The target is an FMN-binding protein from an Acidobacteriota bacterium.

Target sequence: MALFLVLGLPIGDPSLEARVITREEALSMSFPGATFESSIIFLTKEEEQEIAKQSGSPAPSAMVARYLARAGGKIVGRAYLDTHIVRTKKESLLVILDADGKVKRIETVAFLEPPEYIPPDRWYQQFQGQALDDGLRLGRDIHPVTGATLTARATTDAARRALATDQILLRREGRGKKP

Starting minibinder sequence: MSLKEKLRKKFKRAEKKDNAADFLINMAEVLAELIENVDEKEYEEAKELYKEMLKQYAKKKGEDDIDVDEAFDRFF

The predicted pose of the binder on its target:
């Protein structure tokens, strides 16, 4: 039973889960020594529409999983979990932003397609330093990858969504903080 | 104690430790990974428990104005 599988009962064949790195590992590698605050943030319909407009793709959910990284009393970065379909199965990406709201790194934290469709590590380096602009697209700042074009498109779209979401949430929080 | 009661108890512990969001994110990741590999009825039961817990989270955060049920249904 799916509910009971969370508590350690066997669920079919464990090899069916394609996982590269945990969220916790990705966060600590990106922000050594930082503490993390996790939140589920509920978007308004207006915010969803604005994210879709700015990013060029609809948000996969009205719920945003966000991690705030703090070190030395400052926010040193933010990360967004994005779960979406690649071809017929899902992946989850952790899109990690620096304090300036630019991409720091992207880590695959779950991948349910065959693992040969995960782009090589060097391909993800193209996202480092990217902001949300017209250049952040396949065939422009981001070169496609043979044999993993659907994954590359899904990744580029997720990065654009995370950048848009970050800007919108910072504006919401800058107008007046919610408890 | 039933497994549902164990999960509810674990969620309450996570709330007391200010870890409720992380508990819910972990549960959503497990459900997303299992969707094609488990009985549909059991999957739907797990989704309903997740929705119950997420409503409790939203209420505690003062998000009563957001349609939490619609948000969950679109995600799953």
């Amino acid at each position: 039973m799916a509910l009971f599988l969370v508590l350690g009962l066997p669920i079919g064949d464990p090899s069916l889960e394609a996982r590269v790195i945990t969220r916790e590992e990705a966060l600590s590698m990106s922000f050594p020594g930082a503490t993390f605050e996790s939140s589920i943030i509920f978007l308004t319909k207006e915010e969803e529409q604005e994210i879709a407009k700015q990013s060029g793709s609809p948000a996969p959910s009205a719920m945003v999983a966000r991690y705030l990284a703090r070190a030395g009393g400052k926010i040193v970065g933010r990360a967004y979990l994005d779960t979406h379909i690649v071809r017929t199965k899902k992946e989850s990406l952790l899109v990690i932003l620096d304090a300036d709201g630019k991409v720091k790194r992207i880590e695959t934290v779950a991948f349910l397609e065959p693992p040969e469709y995960i782009p090589p590590d060097r391909w993800y380096q193209q996202f480092q330093g990217q902001a949300l602009d017209d250049g952040l697209r396949l065939g422009r700042d981001i070169h496609p990858v043979t044999g993993a074009t659907l994954t590359a498109r899904a990744t580029t779209d997720a990065a654009r969504r995370a950048l848009a979401t970050d800007q919108i949430l910072l504006r919401r929080e800058g107008r007046g903080k919610k408890p | 104690m039933s497994l549902k009661e164990k999960l509810r108890k674990k969620f309450k512990r996570a709330e007391k430790k200010d870890n409720a969001a992380d508990f819910l994110i972990n549960m959503a990741e497990v459900l997303a990974e299992l969707i094609e590999n488990v009985d549909e009825k059991e999957y739907e039961e797990a989704k309903e428990l997740y929705k119950e817990m997420l409503k409790q989270y939203a209420k505690k955060k003062g998000e009563d104005d957001i349609d939490v049920d619609e948000a969950f249904d679109r995600f799953f």

All structures and binding outcomes here were computed from models of the interface, not measured.

## Variant 1: L54→R

L54, in the binder's third helix, lay against target F42 and M63. Arginine here was predicted to be very harmful, and the model could no longer place the binder reliably. A charged group was probably a poor fit for this nonpolar patch.

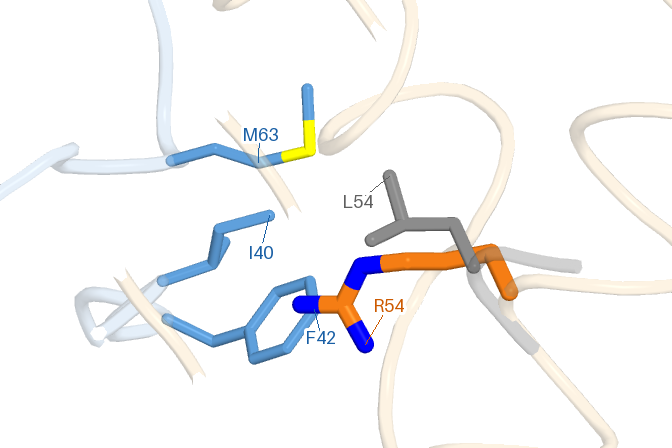
L54→R overlaid on the parent pose near target I40, F42 and M63, with the old side chain gray, the new one orange and target residues blue. These views use one predicted model apiece and draw its polar contacts as dashes; only those that persist from model to model count as bonds in the text.

## Variant 2: E36→L

Binder loop residue E36 had no consistent partner on the target. Its replacement was expected to hurt. Leucine found no partner either, the binder shifted, and its D22 lost a salt bridge to target R23 and a backbone hydrogen bond to S38. Local contacts did not explain the shift.

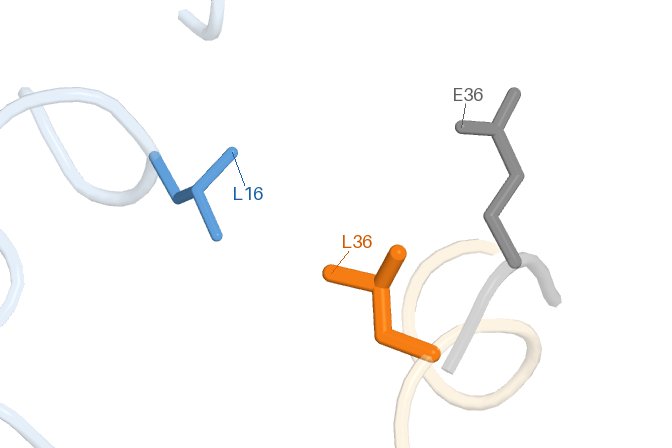
E36→L near target L16, with the old binder overlaid on the new pose.

## Variant 3: A21→V + V38→F + Y57→H

Binder A21 sat against target S38 and S39, while binder V38 made no lasting contact. Binder Y57 rested on target I40 and F42 and hydrogen-bonded to the I40 backbone. The variant was predicted to bind much more weakly, with no dependable pose. Crowding at 21 or a smaller ring at 57 could have contributed, but the effects were inseparable.

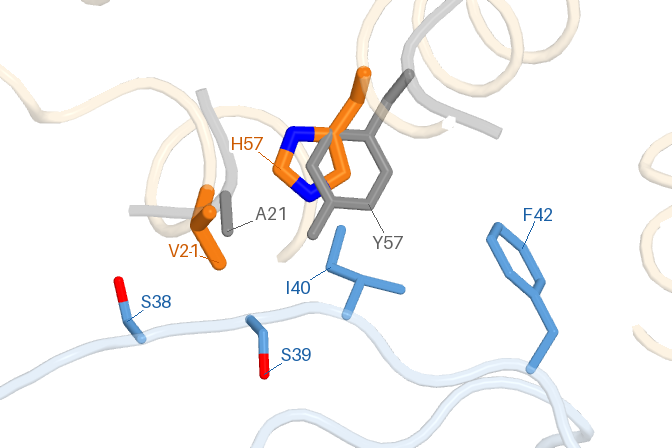
A21→V and Y57→H beside target S38, S39, I40 and F42.

## Variant 4: L3→I + E70→P + F72→N

Binder L3 touched target F4, while E70 and F72, in the fourth helix, grazed target K45 and M63, respectively. Together the replacements were expected to hurt badly, and the binder's placement became uncertain. Proline may have disturbed the helix, though it was not tested alone.

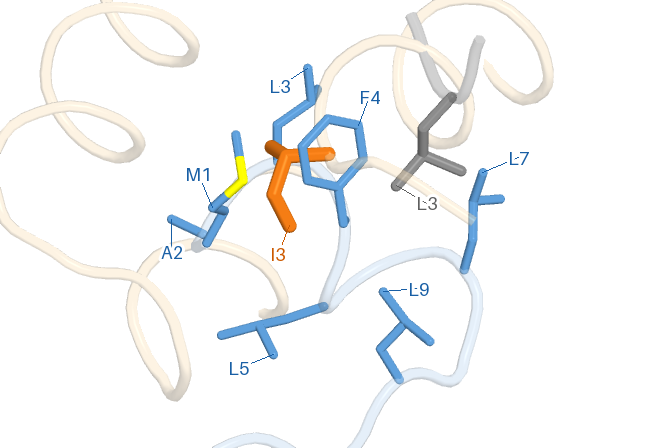
L3→I overlaid on the parent pose near target residues M1 to L5, L7 and L9.

## Variant 5: L24→F

L24, in the binder's second helix, packed against target I40. Phenylalanine was predicted to be harmful. The ring only brushed I40, and the binder moved, gaining backbone hydrogen bonds near its C-terminus but losing packing against target A2, F4 and L7. The site apparently suited leucine better than a bulkier, rigid ring.

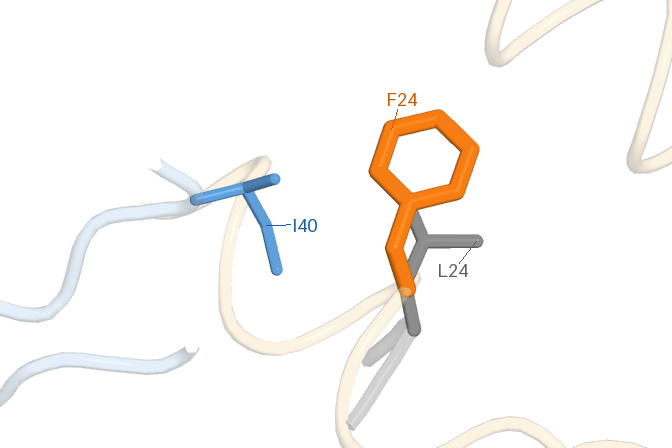
L24→F beside target I40.

## Variant 6: E29→Q

Binder E29, also in the second helix, made glancing contact with target R23, L81 and A110. This replacement was predicted to be helpful. Glutamine hydrogen-bonded to R23, and binder L3 and D22 gained contacts with target L5 and Y67, respectively. A neutral amide may have been easier to bury beside nonpolar residues than a carboxylate. The variant became the parent sequence.

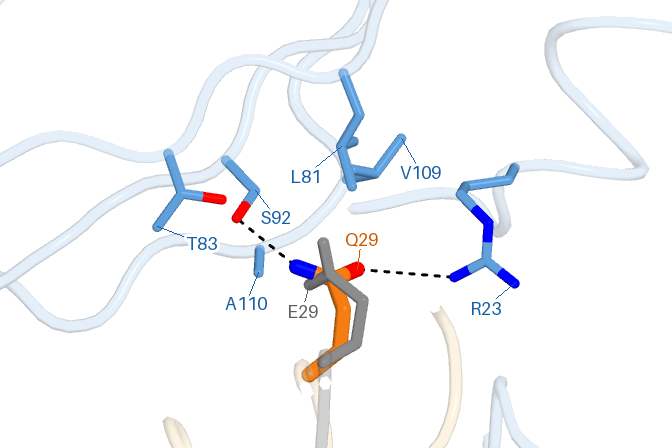
E29→Q among target R23, L81, T83, S92, V109 and A110.

## Variant 7: A32→L

One helical turn along, binder A32 scarcely reached target L112. With leucine, the binder was predicted to bind more tightly. L32 packed against target T83, K90 and L112, and Q29 settled against target L81, although contacts with target Y67 disappeared. The longer side chain probably filled space that alanine had left empty. It joined Q29 in the parent sequence.

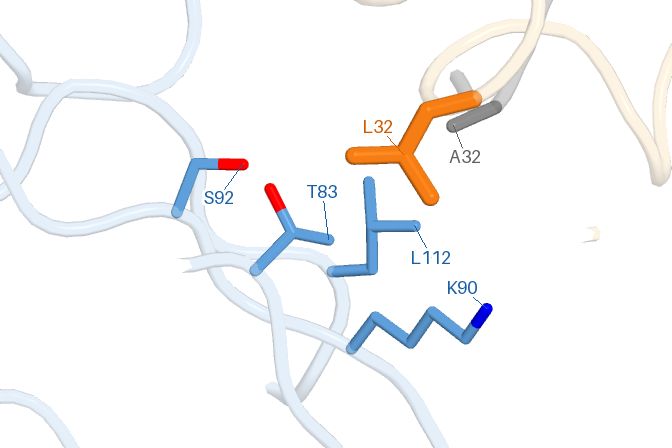
A32→L among target T83, K90, S92 and L112.

## Variant 8: E42→A

E42, in the binder's third helix, lay along target A2, L3 and F4 and hydrogen-bonded to the backbone of the latter two. Shortening it was expected to hurt. Alanine held none of these contacts, and the binder's first helix lost interactions with target F4, L5 and G8. Glutamate likely helped secure the target's N-terminal segment.

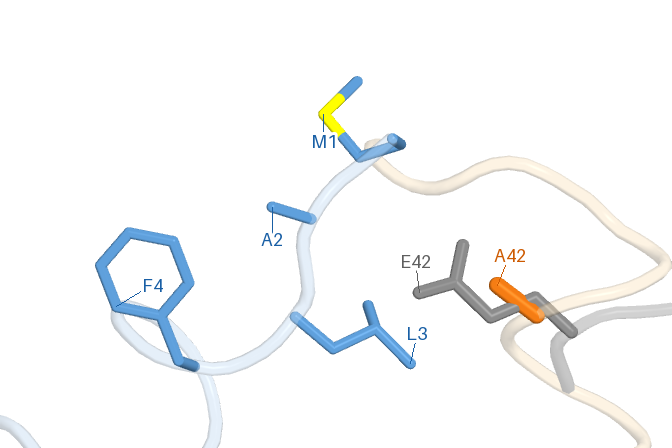
E42→A beside target M1, A2, L3 and F4.

## Variant 9: E33→P

Binder E33, in the second helix, rested on target A110. The proline variant was predicted to bind more weakly. That contact vanished, the pose changed, and the first helix lost packing against target F4 and L5. Proline lacks a backbone NH and may have distorted the second helix.

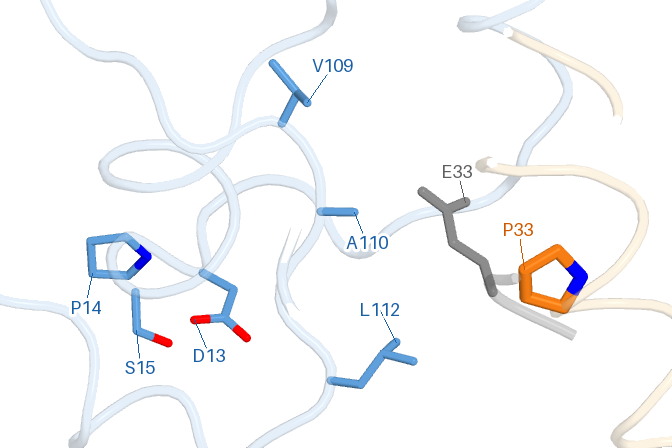
E33→P near target D13, P14, S15, V109, A110 and L112.

## Variant 10: L3→T + E36→R + Y57→F

In the parent sequence, L3 touched target F4 and L5, E36 now formed a salt bridge with target K89, and Y57 retained its packing and hydrogen bond at target I40. The combination was predicted to be very harmful. T3 kept only F4, and R36 lost the bridge, merely skimming target L112. F57 still packed on I40 and F42 but had no hydroxyl for the hydrogen bond. Any of these losses could have mattered.

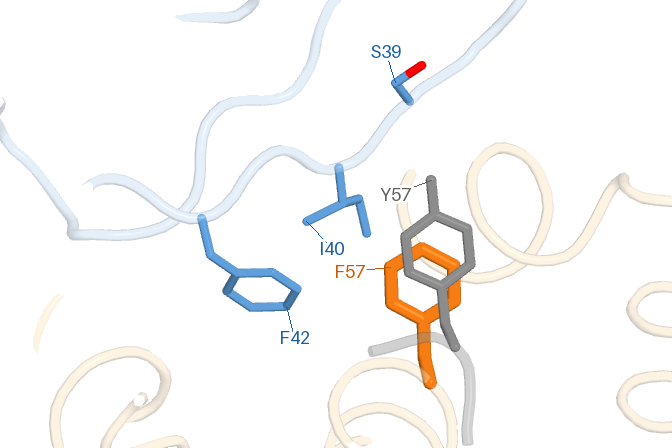
Y57→F beside target S39, I40 and F42.

## Variant 11: F72→L

Binder F72 lightly touched target M63. Leucine was predicted to be harmless but no improvement, so the parent sequence stayed. L72 made no steady contact, and binder F75 also left M63. The ring at 72 seemed to contribute little.

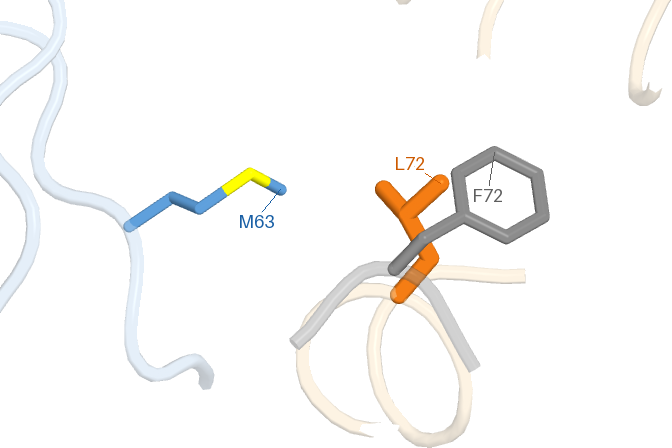
F72→L near target M63.

## Variant 12: L7→F + Y57→L + A58→M

Binder L7 lay against target F4 and L7, Y57 against target I40 and F42, and A58 against F42. Far weaker binding was predicted for this variant. Binder F7 kept only target L7, while M58 stayed on F42. L57 lost both F42 and the hydrogen bond to I40, which it now hardly reached. Losing tyrosine was a plausible cause, though not an isolated one.

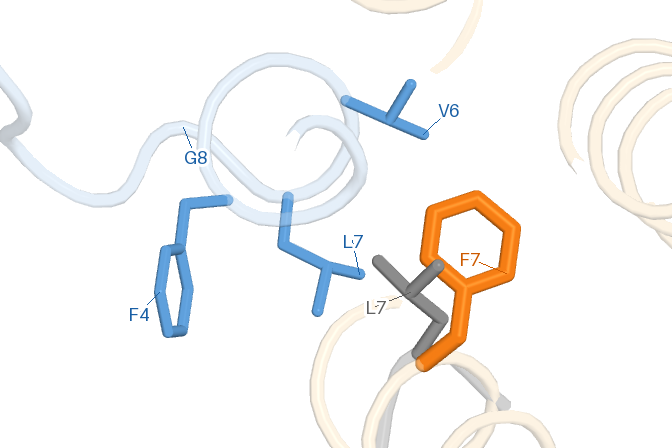
L7→F near target F4, V6, L7 and G8.

## Variant 13: L7→D

Binder L7, the first-helix partner of target F4 and L7, was next replaced alone. Aspartate was expected to hurt. It touched target V6 instead, and binder L3 and K4 also came away from F4. A short, charged side chain was probably ill suited to this hydrophobic stretch.

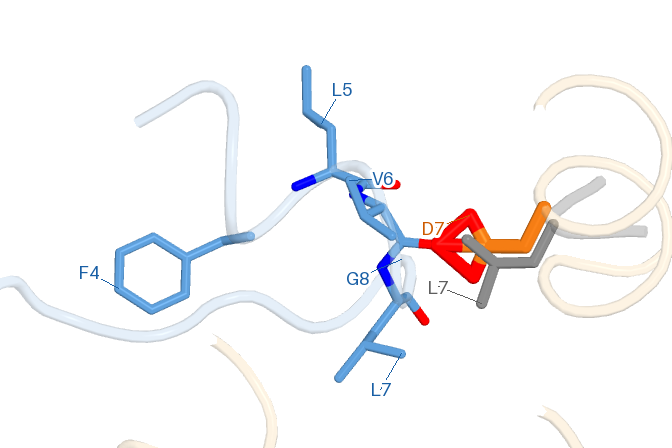
L7→D beside target F4, L5, V6, L7 and G8.

## Variant 14: L34→I

L34, in the binder's second helix, contacted target L3 and V6. Isoleucine left predicted binding essentially unchanged and was not kept. It retained L3 but not V6, and binder E42 lost its hold on target A2 and F4. Similar size and hydrophobicity may have made it an adequate substitute.

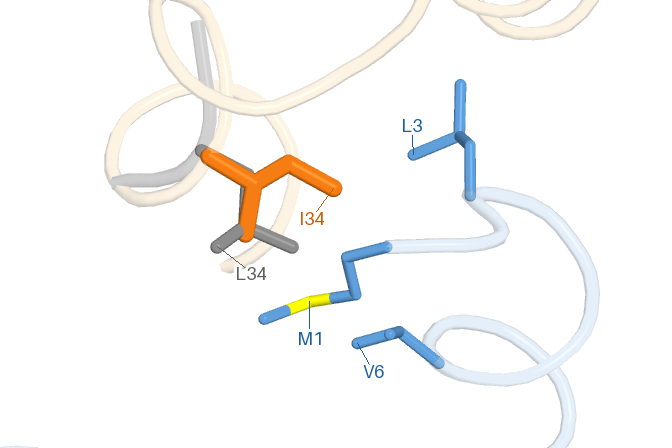
L34→I near target M1, L3 and V6.

## Variant 15: E33→L + V38→K + F76→V

Binder E33 rested on target A110, V38 on target L3, and the terminal F76 just reached target K90. These replacements together were expected to help. L33 packed against target L16, K38 had no stable partner, and both V76 and binder D73 formed backbone hydrogen bonds with K90. The first helix traded contacts with target F4 and L5 for L3 and V6. New nonpolar packing and a better-seated C-terminus may both have contributed, but no single replacement could be credited. All three entered the parent sequence.

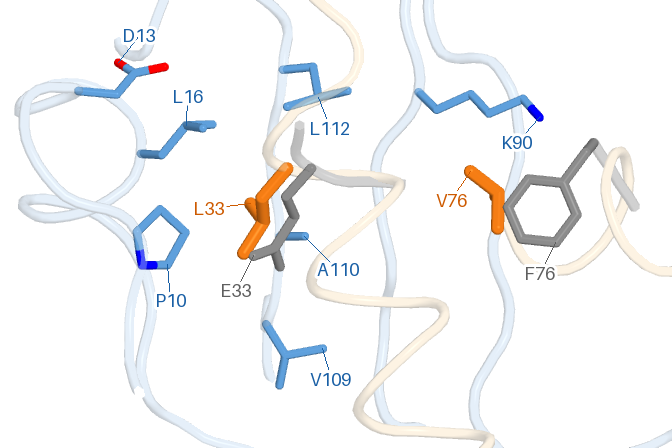
E33→L and F76→V near target P10, D13, L16, K90, V109, A110 and L112.

## Variant 16: E42→L

Binder E42 now only brushed target M1, A2 and L3. Leucine here was predicted to be harmful. It made no persistent contact, binder L34 and A46 lost target L3, and D73 lost its hydrogen bond to target K90. Since alanine had also fared worse, this position may favor a polar side chain even when direct contact is slight.

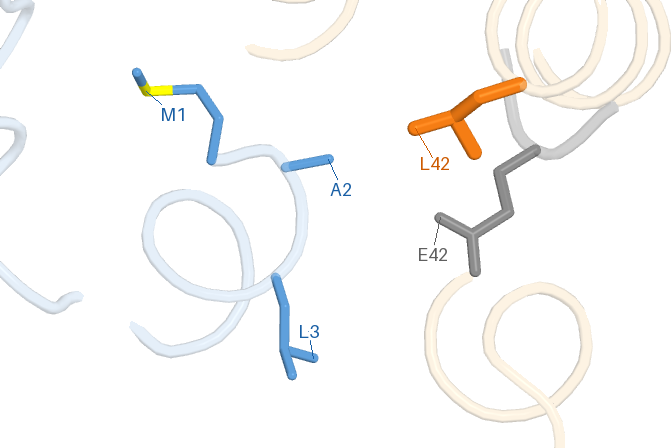
E42→L beside target M1, A2 and L3.

## The resulting design

The best design was variant 15, carrying E29→Q + A32→L + E33→L + V38→K + F76→V. It had a confidently modeled interface and was predicted to bind much more tightly than the starting binder.

Final sequence: MSLKEKLRKKFKRAEKKDNAADFLINMAQVLLLLIENKDEKEYEEAKELYKEMLKQYAKKKGEDDIDVDEAFDRFV

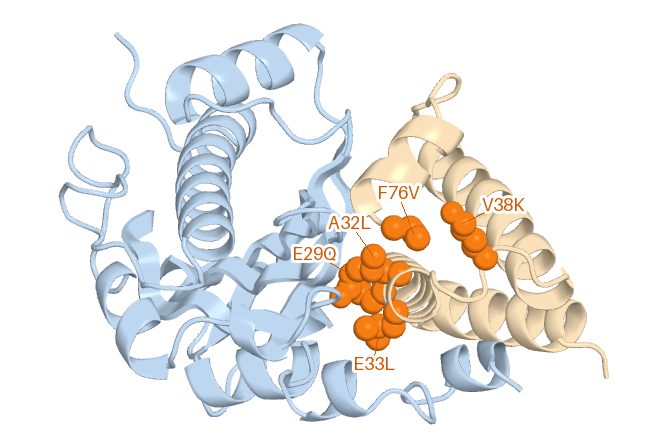
The final complex, with the target pale blue, the binder pale orange and side chains that differ from the start as orange spheres.

## What the predictions favored

The predictions favored nonpolar cover for the target's strand residues I40, F42, M63 and A65, supplied by binder L24, I25, L54, Y57, A58 and F75. Y57 added a hydrogen bond to the I40 backbone, and every variant lacking it fared much worse, though always with other replacements present. Binder L3, L7, V30, L34 and A46 provided a second hydrophobic surface for target L3 and V6.

Along the second helix, the models preferred neutral glutamine at 29, which ended up against target L81 and hydrogen-bonded to S92, and leucine at 32 against target K90 and L112. Leucine at 33, facing target L16, was supported only in combination. Polar anchors completed the interface: binder D22 and N26 with target R23, E36 with target K89, and the binder's C-terminal residues with target K90.

The predictions argued against arginine at binder position 54, aspartate at 7, phenylalanine at 24 and proline at 33. They also favored keeping glutamate at 36 and 42, where nonpolar replacements gained no contact and cost interactions elsewhere.